Antibody replacements at the surface of a BolA-like protein

The target is a eukaryotic BolA-like protein: MQAAIEQKLQALSPIHLEVKDFSDGCGKKFDVFIVSDVFDGKPLLERHRMVNSALSEEISEIHALTMKTWTRPQWNSFMKN

The starting binder is an antibody Fv, its heavy (H:) and light (L:) chains each numbered sequentially: VH: QVQLQESGPGLVKPSETLSLTCTVSGFSSSGTSIHWVRQAPGKGLEWLGVIDGDGDTIYNTPFTSRLTISVDTSKNQFSLKLSSVTAADTAVYYCARESDTSLDHWGQGTLVTVSS VL: EIVLTQSPDFQSVTPKEKVTITCRASQSVYIMLHWYQQKPDQSPKLLIKHASTLQSGIPSRFSGSGSGTDFTLTINSLEAEDAATYYCQQGIQLSLTFGQGTKLEIK

The two are predicted to dock like this:
């Protein structure tokens, strides 16, 4: 499933993409860190909807999904530290 | 110029519903999120919830059973309803615009007093 | 829920001195930590976003630093107009939280 998530999230044109699998006996669990210019000017709630929409086929099988959805300026500021 | 303005009755009786409106101008309500924050007299800031232009909401956990936040994009208005109020709900209520996870513009606030 | 703990709760400060206010998060917020100033009977005003980015129109004597769990707001040479309550806020989660506030008064 991790590879399918990574492939589907390419639709958001990521500058940086990390998908971490935390799945256990309770179900499939993933953490997504995505940086993309498509998030520019968008509130956090909308960014989360954009990710969920890109994963519309996978989301029903995922027990837990957590995410960071950053813009390029946020990423650049973080990398300078 | 970005503006937000809260309005509503200043006095609400216990057990009734507190109802507030946030009127916005200088930006598109369809492309932003509005947060509601309150402050009891002499106390700190308490986040209540957020709504976007599509009407999707997230509420602070203690308020999920009493709080309703809504939007009317045709009027550029956001609304807050808090049911079953008590004296503990006496506060200044703010609406604020989100910008990259921060709140960059705030209304002037409106005081709501819950008293019999 | 991410708890933000500020220190100190209150400080009485002499003009021209350097003031440091801290904010500690119960778990990492990365750089998604913002600082607000609130003067009496006024709305909060955004000073610094993303730990260290000074907002337009804010005096350069204000600065912010930190990442992860430990953050600092610094006022390099305190002015009388800086007497206010200061709040940190995390924005890493959809559910926001604020620190309890730090009140600065002028001696």
């Amino acid at each position: 499933m991790q590879a399918a998530i990574e492939q589907k999230l390419q639709a958001l044109s990521p500058i940086h993409l990390e998908v971490k699998d935390f799945s256990d006996g309770c179900g499939k669990k993933f953490d997504v860190f995505i940086v993309s210019d498509v998030f520019d000017g968008k509130p956090l709630l909308e960014r989360h909807r954009m990710v969920n929409s890109a994963l519309s086929e996978e989301i029903s099988e995922i027990h837990a999904l957590t995410m960071k959805t950053w813009t390029r300026p946020q990423w650049n500021s973080f990398m300078k530290n | 110029q970005v503006q937000l303005q809260e309005s509503g009755p200043g006095l609400v009786k216990p057990s009734e519903t507190l109802s507030l409106t946030c009127t916005v101008s200088g930006f598109s309500s369809s492309g932003t999120s509005i947060h509601w924050v309150r402050q009891a007299p002499g106390k700190g800031l308490e986040w209540l919830g957020v709504i976007d232009g599509d009407g999707d909401t997230i509420y602070n956990t203690p308020f999920t059973s009493r709080l309703t936040i809504s939007v009317d994009t045709s009027k550029n208005q956001f609304s807050l309803k808090l049911s079953s109020v008590t004296a503990a709900d006496t506060a200044v209520y703010y609406c604020a615009r989100e910008s990259d996870t921060s709140l960059d513009h705030w209304g002037q606030g409106t005081l709501v007093t819950v008293s019999s | 829920e991410i708890v933000l703990t500020q220190s100190p709760d209150f400080q009485s400060v002499t003009p021209k001195e350097k003031v440091t206010i801290t904010c500690r998060a119960s778990q990492s917020v990365y750089i998604m930590l913002h600082w607000y100033q609130q003067k009496p009977d006024q709305s909060p005003k955004l000073l610094i976003k993303h730990a260290s980015t000074l907002q337009s129109g804010i005096p350069s004597r204000f600065s912010g630093s930190g990442s992860g769990t430990d953050f600092t707001l610094t006022i390099n040479s305190l002015e009388a107009e800086d007497a206010a309550t200061y709040y940190c806020q995390q924005g890493i989660q959809l559910s926001l939280t604020f620190g309890q506030g730090t009140k600065l008064e002028i001696k």

All structures and binding changes are computed predictions, not laboratory measurements.

The first step combines S to V at position H:33, D to W at H:52, Q to S at L:93 and L to F at L:94. Should the binder carry these replacements, its affinity is predicted to fall. Neither design has a reliably modelled pose, so contacts cannot say why, and the starting design stays.

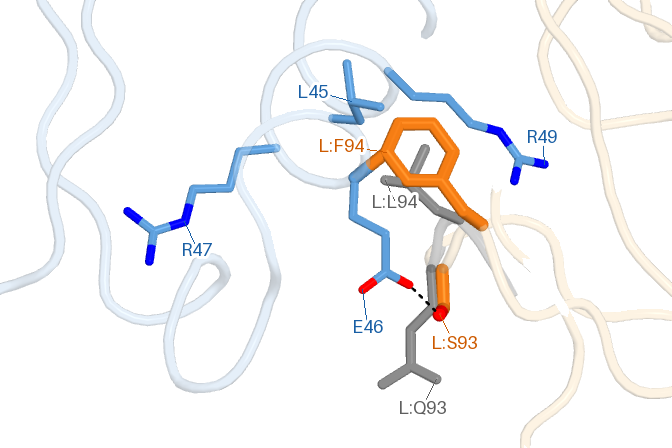
L to F at L:94 and Q to S at L:93 near target L45, E46, R47 and R49, with the old binder laid onto the new pose (old side chains gray, new orange, target blue). In every panel, a dashed line is a polar contact in that particular model; the text goes by what most predictions agree on, which may be fewer bonds.

With H to L at position L:50, the binder is expected to bind less tightly. Its placement remains too uncertain to explain the loss, and the replacement is dropped.

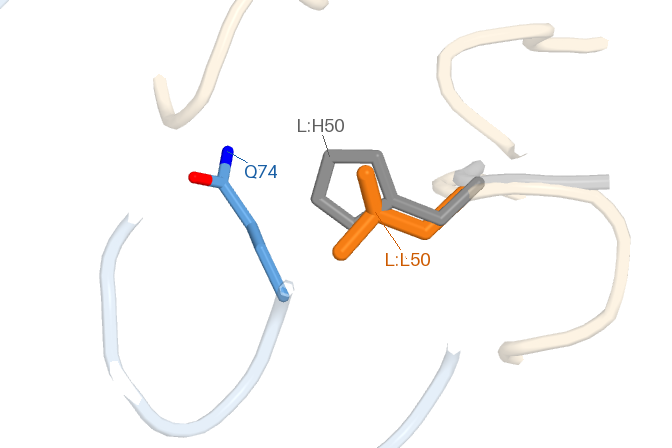
H to L at L:50, with target Q74.

After D to E at position H:54, the binder is predicted to hold the target more tightly than the starting design does. A credible pose emerges, in which this CDR-H2 glutamate lies against target R49 and forms a salt bridge with it. The charge is unchanged, so the extra methylene probably supplies useful reach. The replacement is kept.

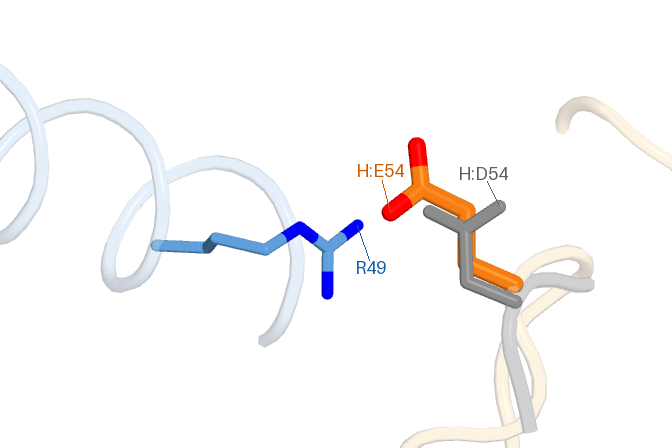
D to E at H:54, with target R49.

As for E to P at position H:98 with L to G at L:94, predicted binding ends up far worse, and both are discarded. In CDR-H3, H:E98 had rested on target P43 and hydrogen-bonded to the L44 backbone, while L:L94 in CDR-L3 had covered target L44, L45 and H48. No dependable pose remains. Proline cannot make that hydrogen bond and glycine has no side chain to bury, so either could be responsible.

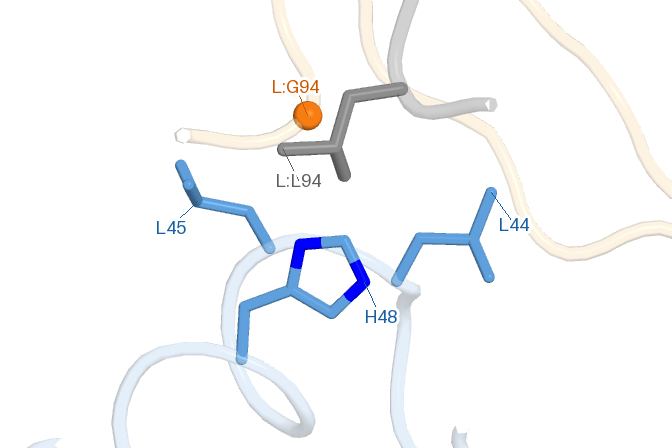
L to G at L:94, with target L44, L45 and H48.

Should the binder carry G to S at position H:31 and H to W at L:50, its computed affinity rises. H:31 only grazes target G41 and P43, before and after. In CDR-L2, the histidine's hydrogen bond to target Q74 gives way to tryptophan packing across P73, Q74 and S77. The broad ring plausibly suits this helix in a way the earlier leucine does not, though its effect is not isolated. Both replacements carry forward.

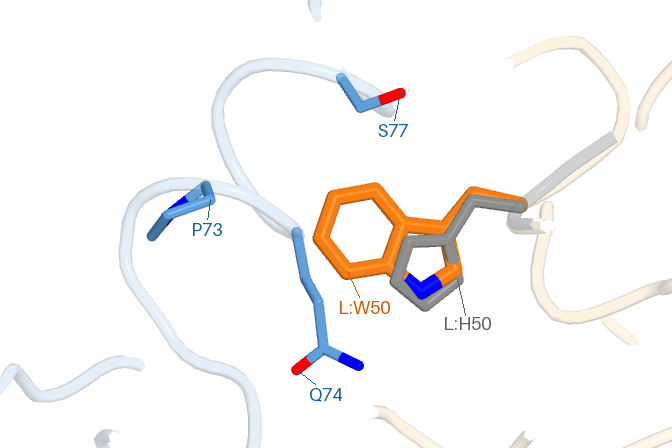
H to W at L:50, with target P73, Q74 and S77.

With Y to L at position L:30 and L to T at L:94, the binder is expected to bind much less tightly. The CDR-L1 tyrosine had lain against target K68, W70 and F78, and now the pose is uncertain. Removing that ring while making L:94 smaller and more polar probably weakens both patches. Neither replacement is kept.

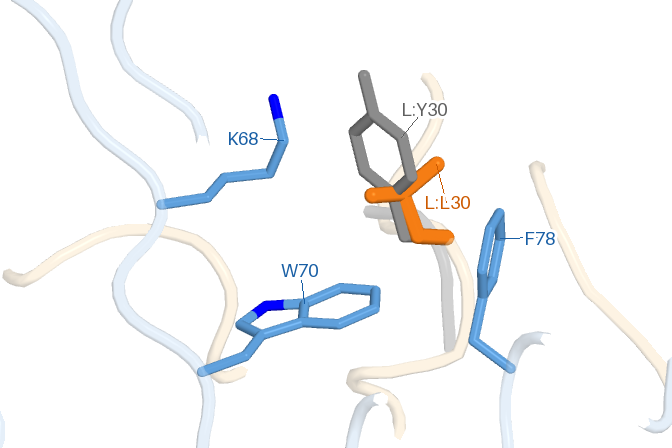
Y to L at L:30, with target K68, W70 and F78.

After I to L at position L:31, the modelled binder holds on far more loosely than the best design so far. Isoleucine had fitted against target S77 and F78, whereas leucine yields no trustworthy pose. The two are isomers, which suggests that the site is sensitive to where the side chain branches. Isoleucine stays.

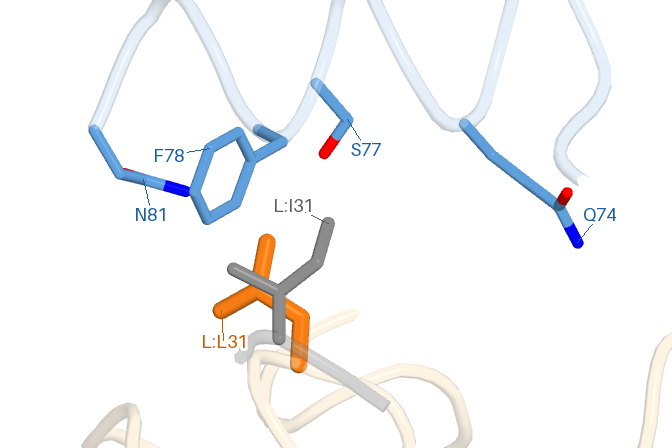
I to L at L:31, with target Q74, S77, F78 and N81.

As for S to T at position H:33 with L to E at L:94, predicted binding is far worse. H:33 still meets target P43, and the glutamate keeps the leucine's neighbours, even adding a hydrogen bond to target H48. Elsewhere, contacts form with target G41 and Q74, while others with L45, K68 and S77 lapse. Burying a charge beside target L44 and L45 may cost more than a hydrogen bond repays, although the threonine could also contribute. Both are dropped.

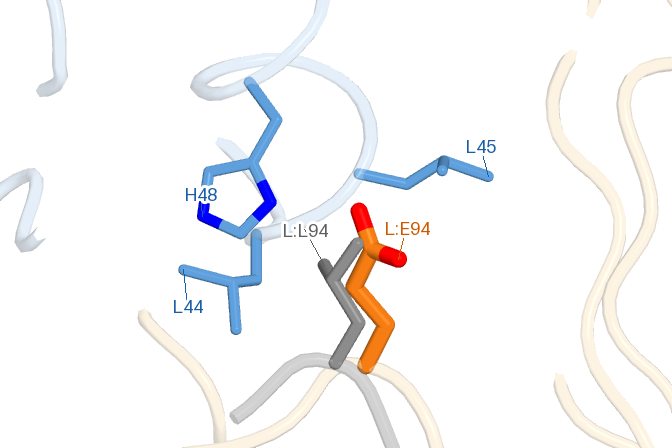
L to E at L:94, with target L44, L45 and H48.

Should the binder carry S to T at position H:30, G to T at L:91 and I to E at L:92, its affinity is predicted to hold about steady. H:30 still makes no lasting contact, and L:91 still skims target L44. L:E92 adds a salt bridge to the existing packing on target K68, and H:T101 gains a hydrogen bond to target Q74. Lost packing on target L45 and S77 may offset these gains. The best design so far is unchanged.

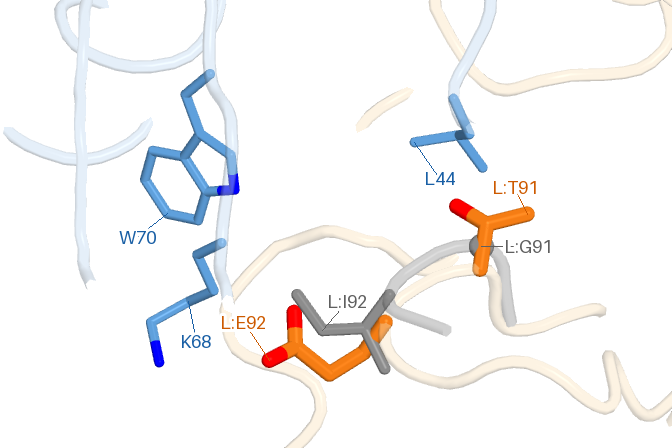
I to E at L:92 and G to T at L:91, with target L44, K68 and W70.

With S to A at position H:33, I to L at H:58, G to T at L:91 and S to P at L:95, the binder is expected to bind more tightly. H:L58 settles onto target L45, which isoleucine only brushed, while the other replaced positions contact the target no differently. H:V50 also reaches L45 as H:D56 leaves it, H:T101 hydrogen-bonds to target Q74, and L:L94 loses target H48. A more hydrophobic setting for L45 may help, but no single replacement can be credited. All four are kept.

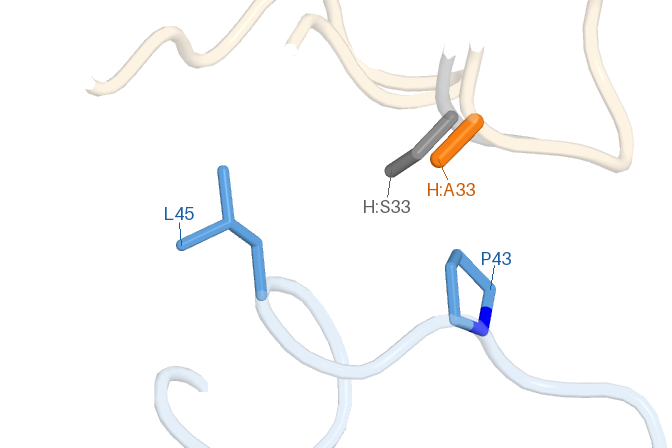
S to A at H:33, with target P43 and L45.

After I to L at position L:31, T to V at L:91 and L to I at L:94, the predicted hold is far looser than that of the best design so far. The old residues met target S77, F78, L45 and, faintly, L44, but the variant cannot be placed reliably. Leucine at L:31, already damaging alone, is a likely cause. The set is discarded.

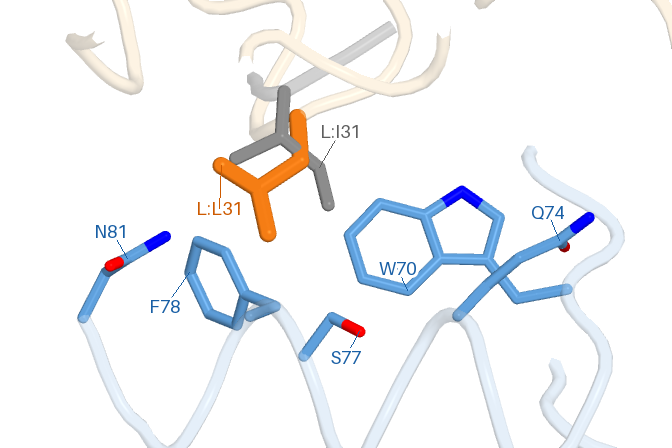
I to L at L:31, with target W70, Q74, S77, F78 and N81.

As for T to L at position H:32 with D to N at H:52, computed binding ends up much worse. H:32 stays at the fringe of target P43. H:D52 had packed against target L45 and paired with R49, whereas the neutral asparagine loses the salt bridge and scarcely reaches L45, which H:V50 also leaves. The missing charge is the likelier cause, and a new contact between L:I92 and target W70 does not compensate. Neither replacement is kept.

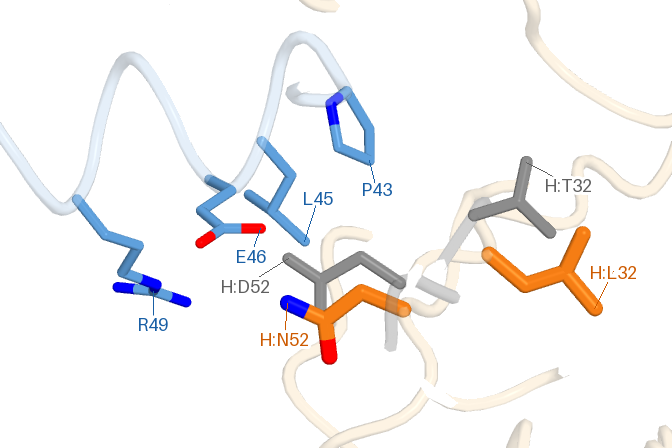
D to N at H:52 and T to L at H:32, with target P43, L45, E46 and R49.

Should the binder carry T to Y at position H:32 alone, its predicted affinity stays about the same. Like threonine, the larger ring only brushes target P43, and this step is not carried forward.

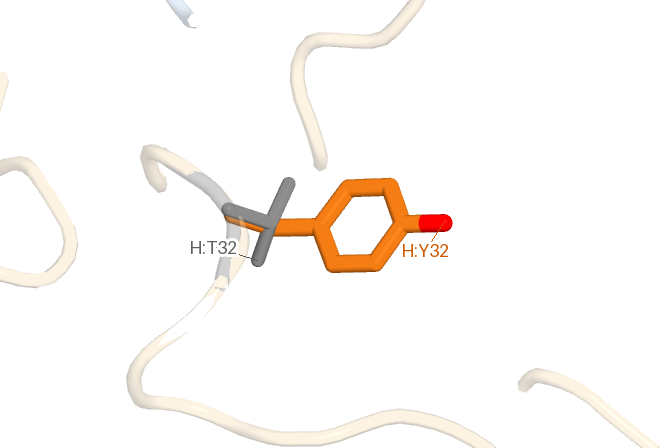
T to Y at H:32, with no target residue near enough to draw.

With T to Y at position H:32, I to E at L:92 and P to Y at L:95, the binder is expected to bind more tightly. H:32 still grazes target P43, L:92 lies against target K68, this time without a salt bridge, and L:95 has no stable partner. These contacts do not explain the gain. It may be indirect, since H:D56 now packs against target R49 and L:L94 regains target H48, though H:V50 loses target L45. All three are kept.

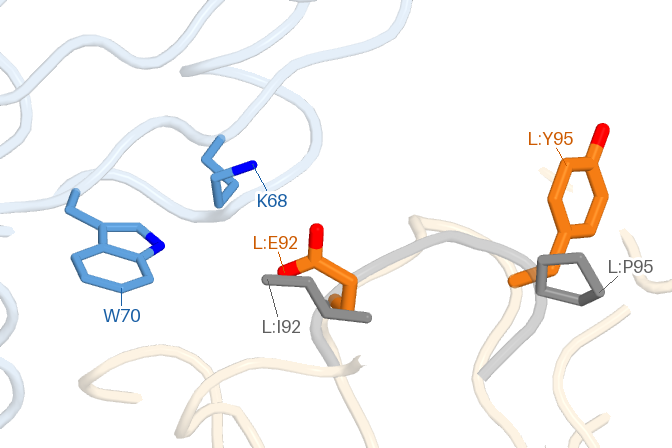
I to E at L:92 and P to Y at L:95, with target K68 and W70.

After E to N at position H:98, Y to E at L:30 and I to H at L:31, the binder is predicted to hold on far more loosely than the best design so far. The pose becomes uncertain. The shorter asparagine may miss the backbone of target L44, and the more polar CDR-L1 residues probably suit target W70 and F78 poorly. All are dropped.

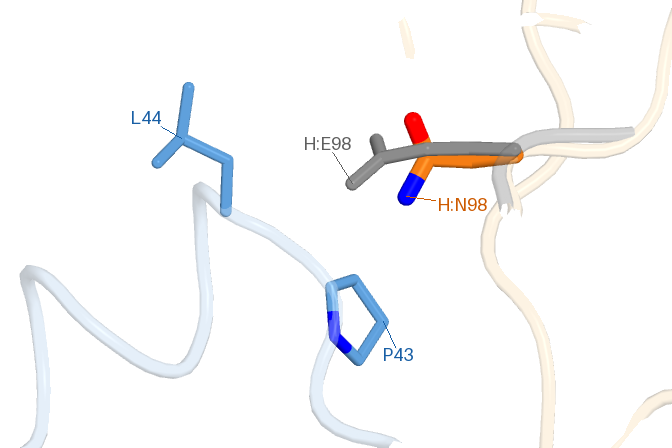
E to N at H:98, laid onto the earlier design's pose, with target P43 and L44.

As for Y to F at position H:32, T to V at H:101 and I to K at L:31, modelled binding ends up far worse, with no convincing pose. H:32 had little contact to lose. Valine, however, lacks the hydroxyl of H:T101, which had bonded to target Q74 while resting on L44, and lysine brings a charge toward target F78. Either could matter, and none of the three is kept.

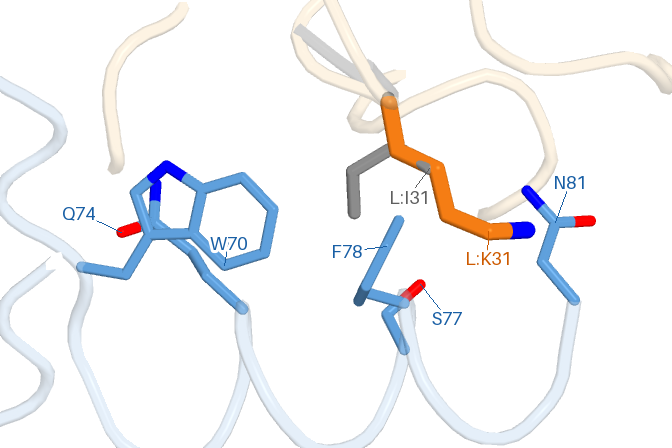
I to K at L:31, laid onto the earlier design's pose, with target W70, Q74, S77, F78 and N81.

The best design overall carries H:S31, H:Y32, H:A33, H:E54, H:L58, L:W50, L:T91, L:E92 and L:Y95. It has a confidently modelled interface and is predicted to bind far better than the start: VH: QVQLQESGPGLVKPSETLSLTCTVSGFSSSSYAIHWVRQAPGKGLEWLGVIDGEGDTLYNTPFTSRLTISVDTSKNQFSLKLSSVTAADTAVYYCARESDTSLDHWGQGTLVTVSS VL: EIVLTQSPDFQSVTPKEKVTITCRASQSVYIMLHWYQQKPDQSPKLLIKWASTLQSGIPSRFSGSGSGTDFTLTINSLEAEDAATYYCQQTEQLYLTFGQGTKLEIK

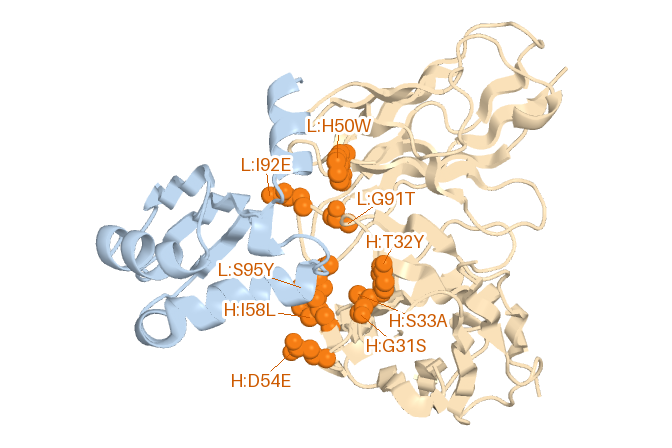
The final complex, with the target pale blue, the binder pale orange and side chains that differ from the start as orange spheres.

The predictions favor acidic side chains at H:52, H:54 and H:56 around target R49, with glutamate at H:54 despite the like charge of target E46 nearby. Along target P43 to H48, they favor leucine at L:94 and glutamate at H:98 to bond with the L44 backbone, with a small H:A33 on P43 and H:T101 linking L44 to Q74. The target surface from K68 to F78 appears to want aromatic and well-fitted hydrophobic partners: L:Y30, L:I31, L:M32 and L:W50.

The clearest thing to avoid is replacing L:I31, where even leucine sharply lowers predicted binding. Combined replacements also argue, less directly, against neutralizing H:D52, removing the ring of L:Y30, making L:94 small or charged, and giving up the hydrogen-bonding groups of H:E98 and H:T101.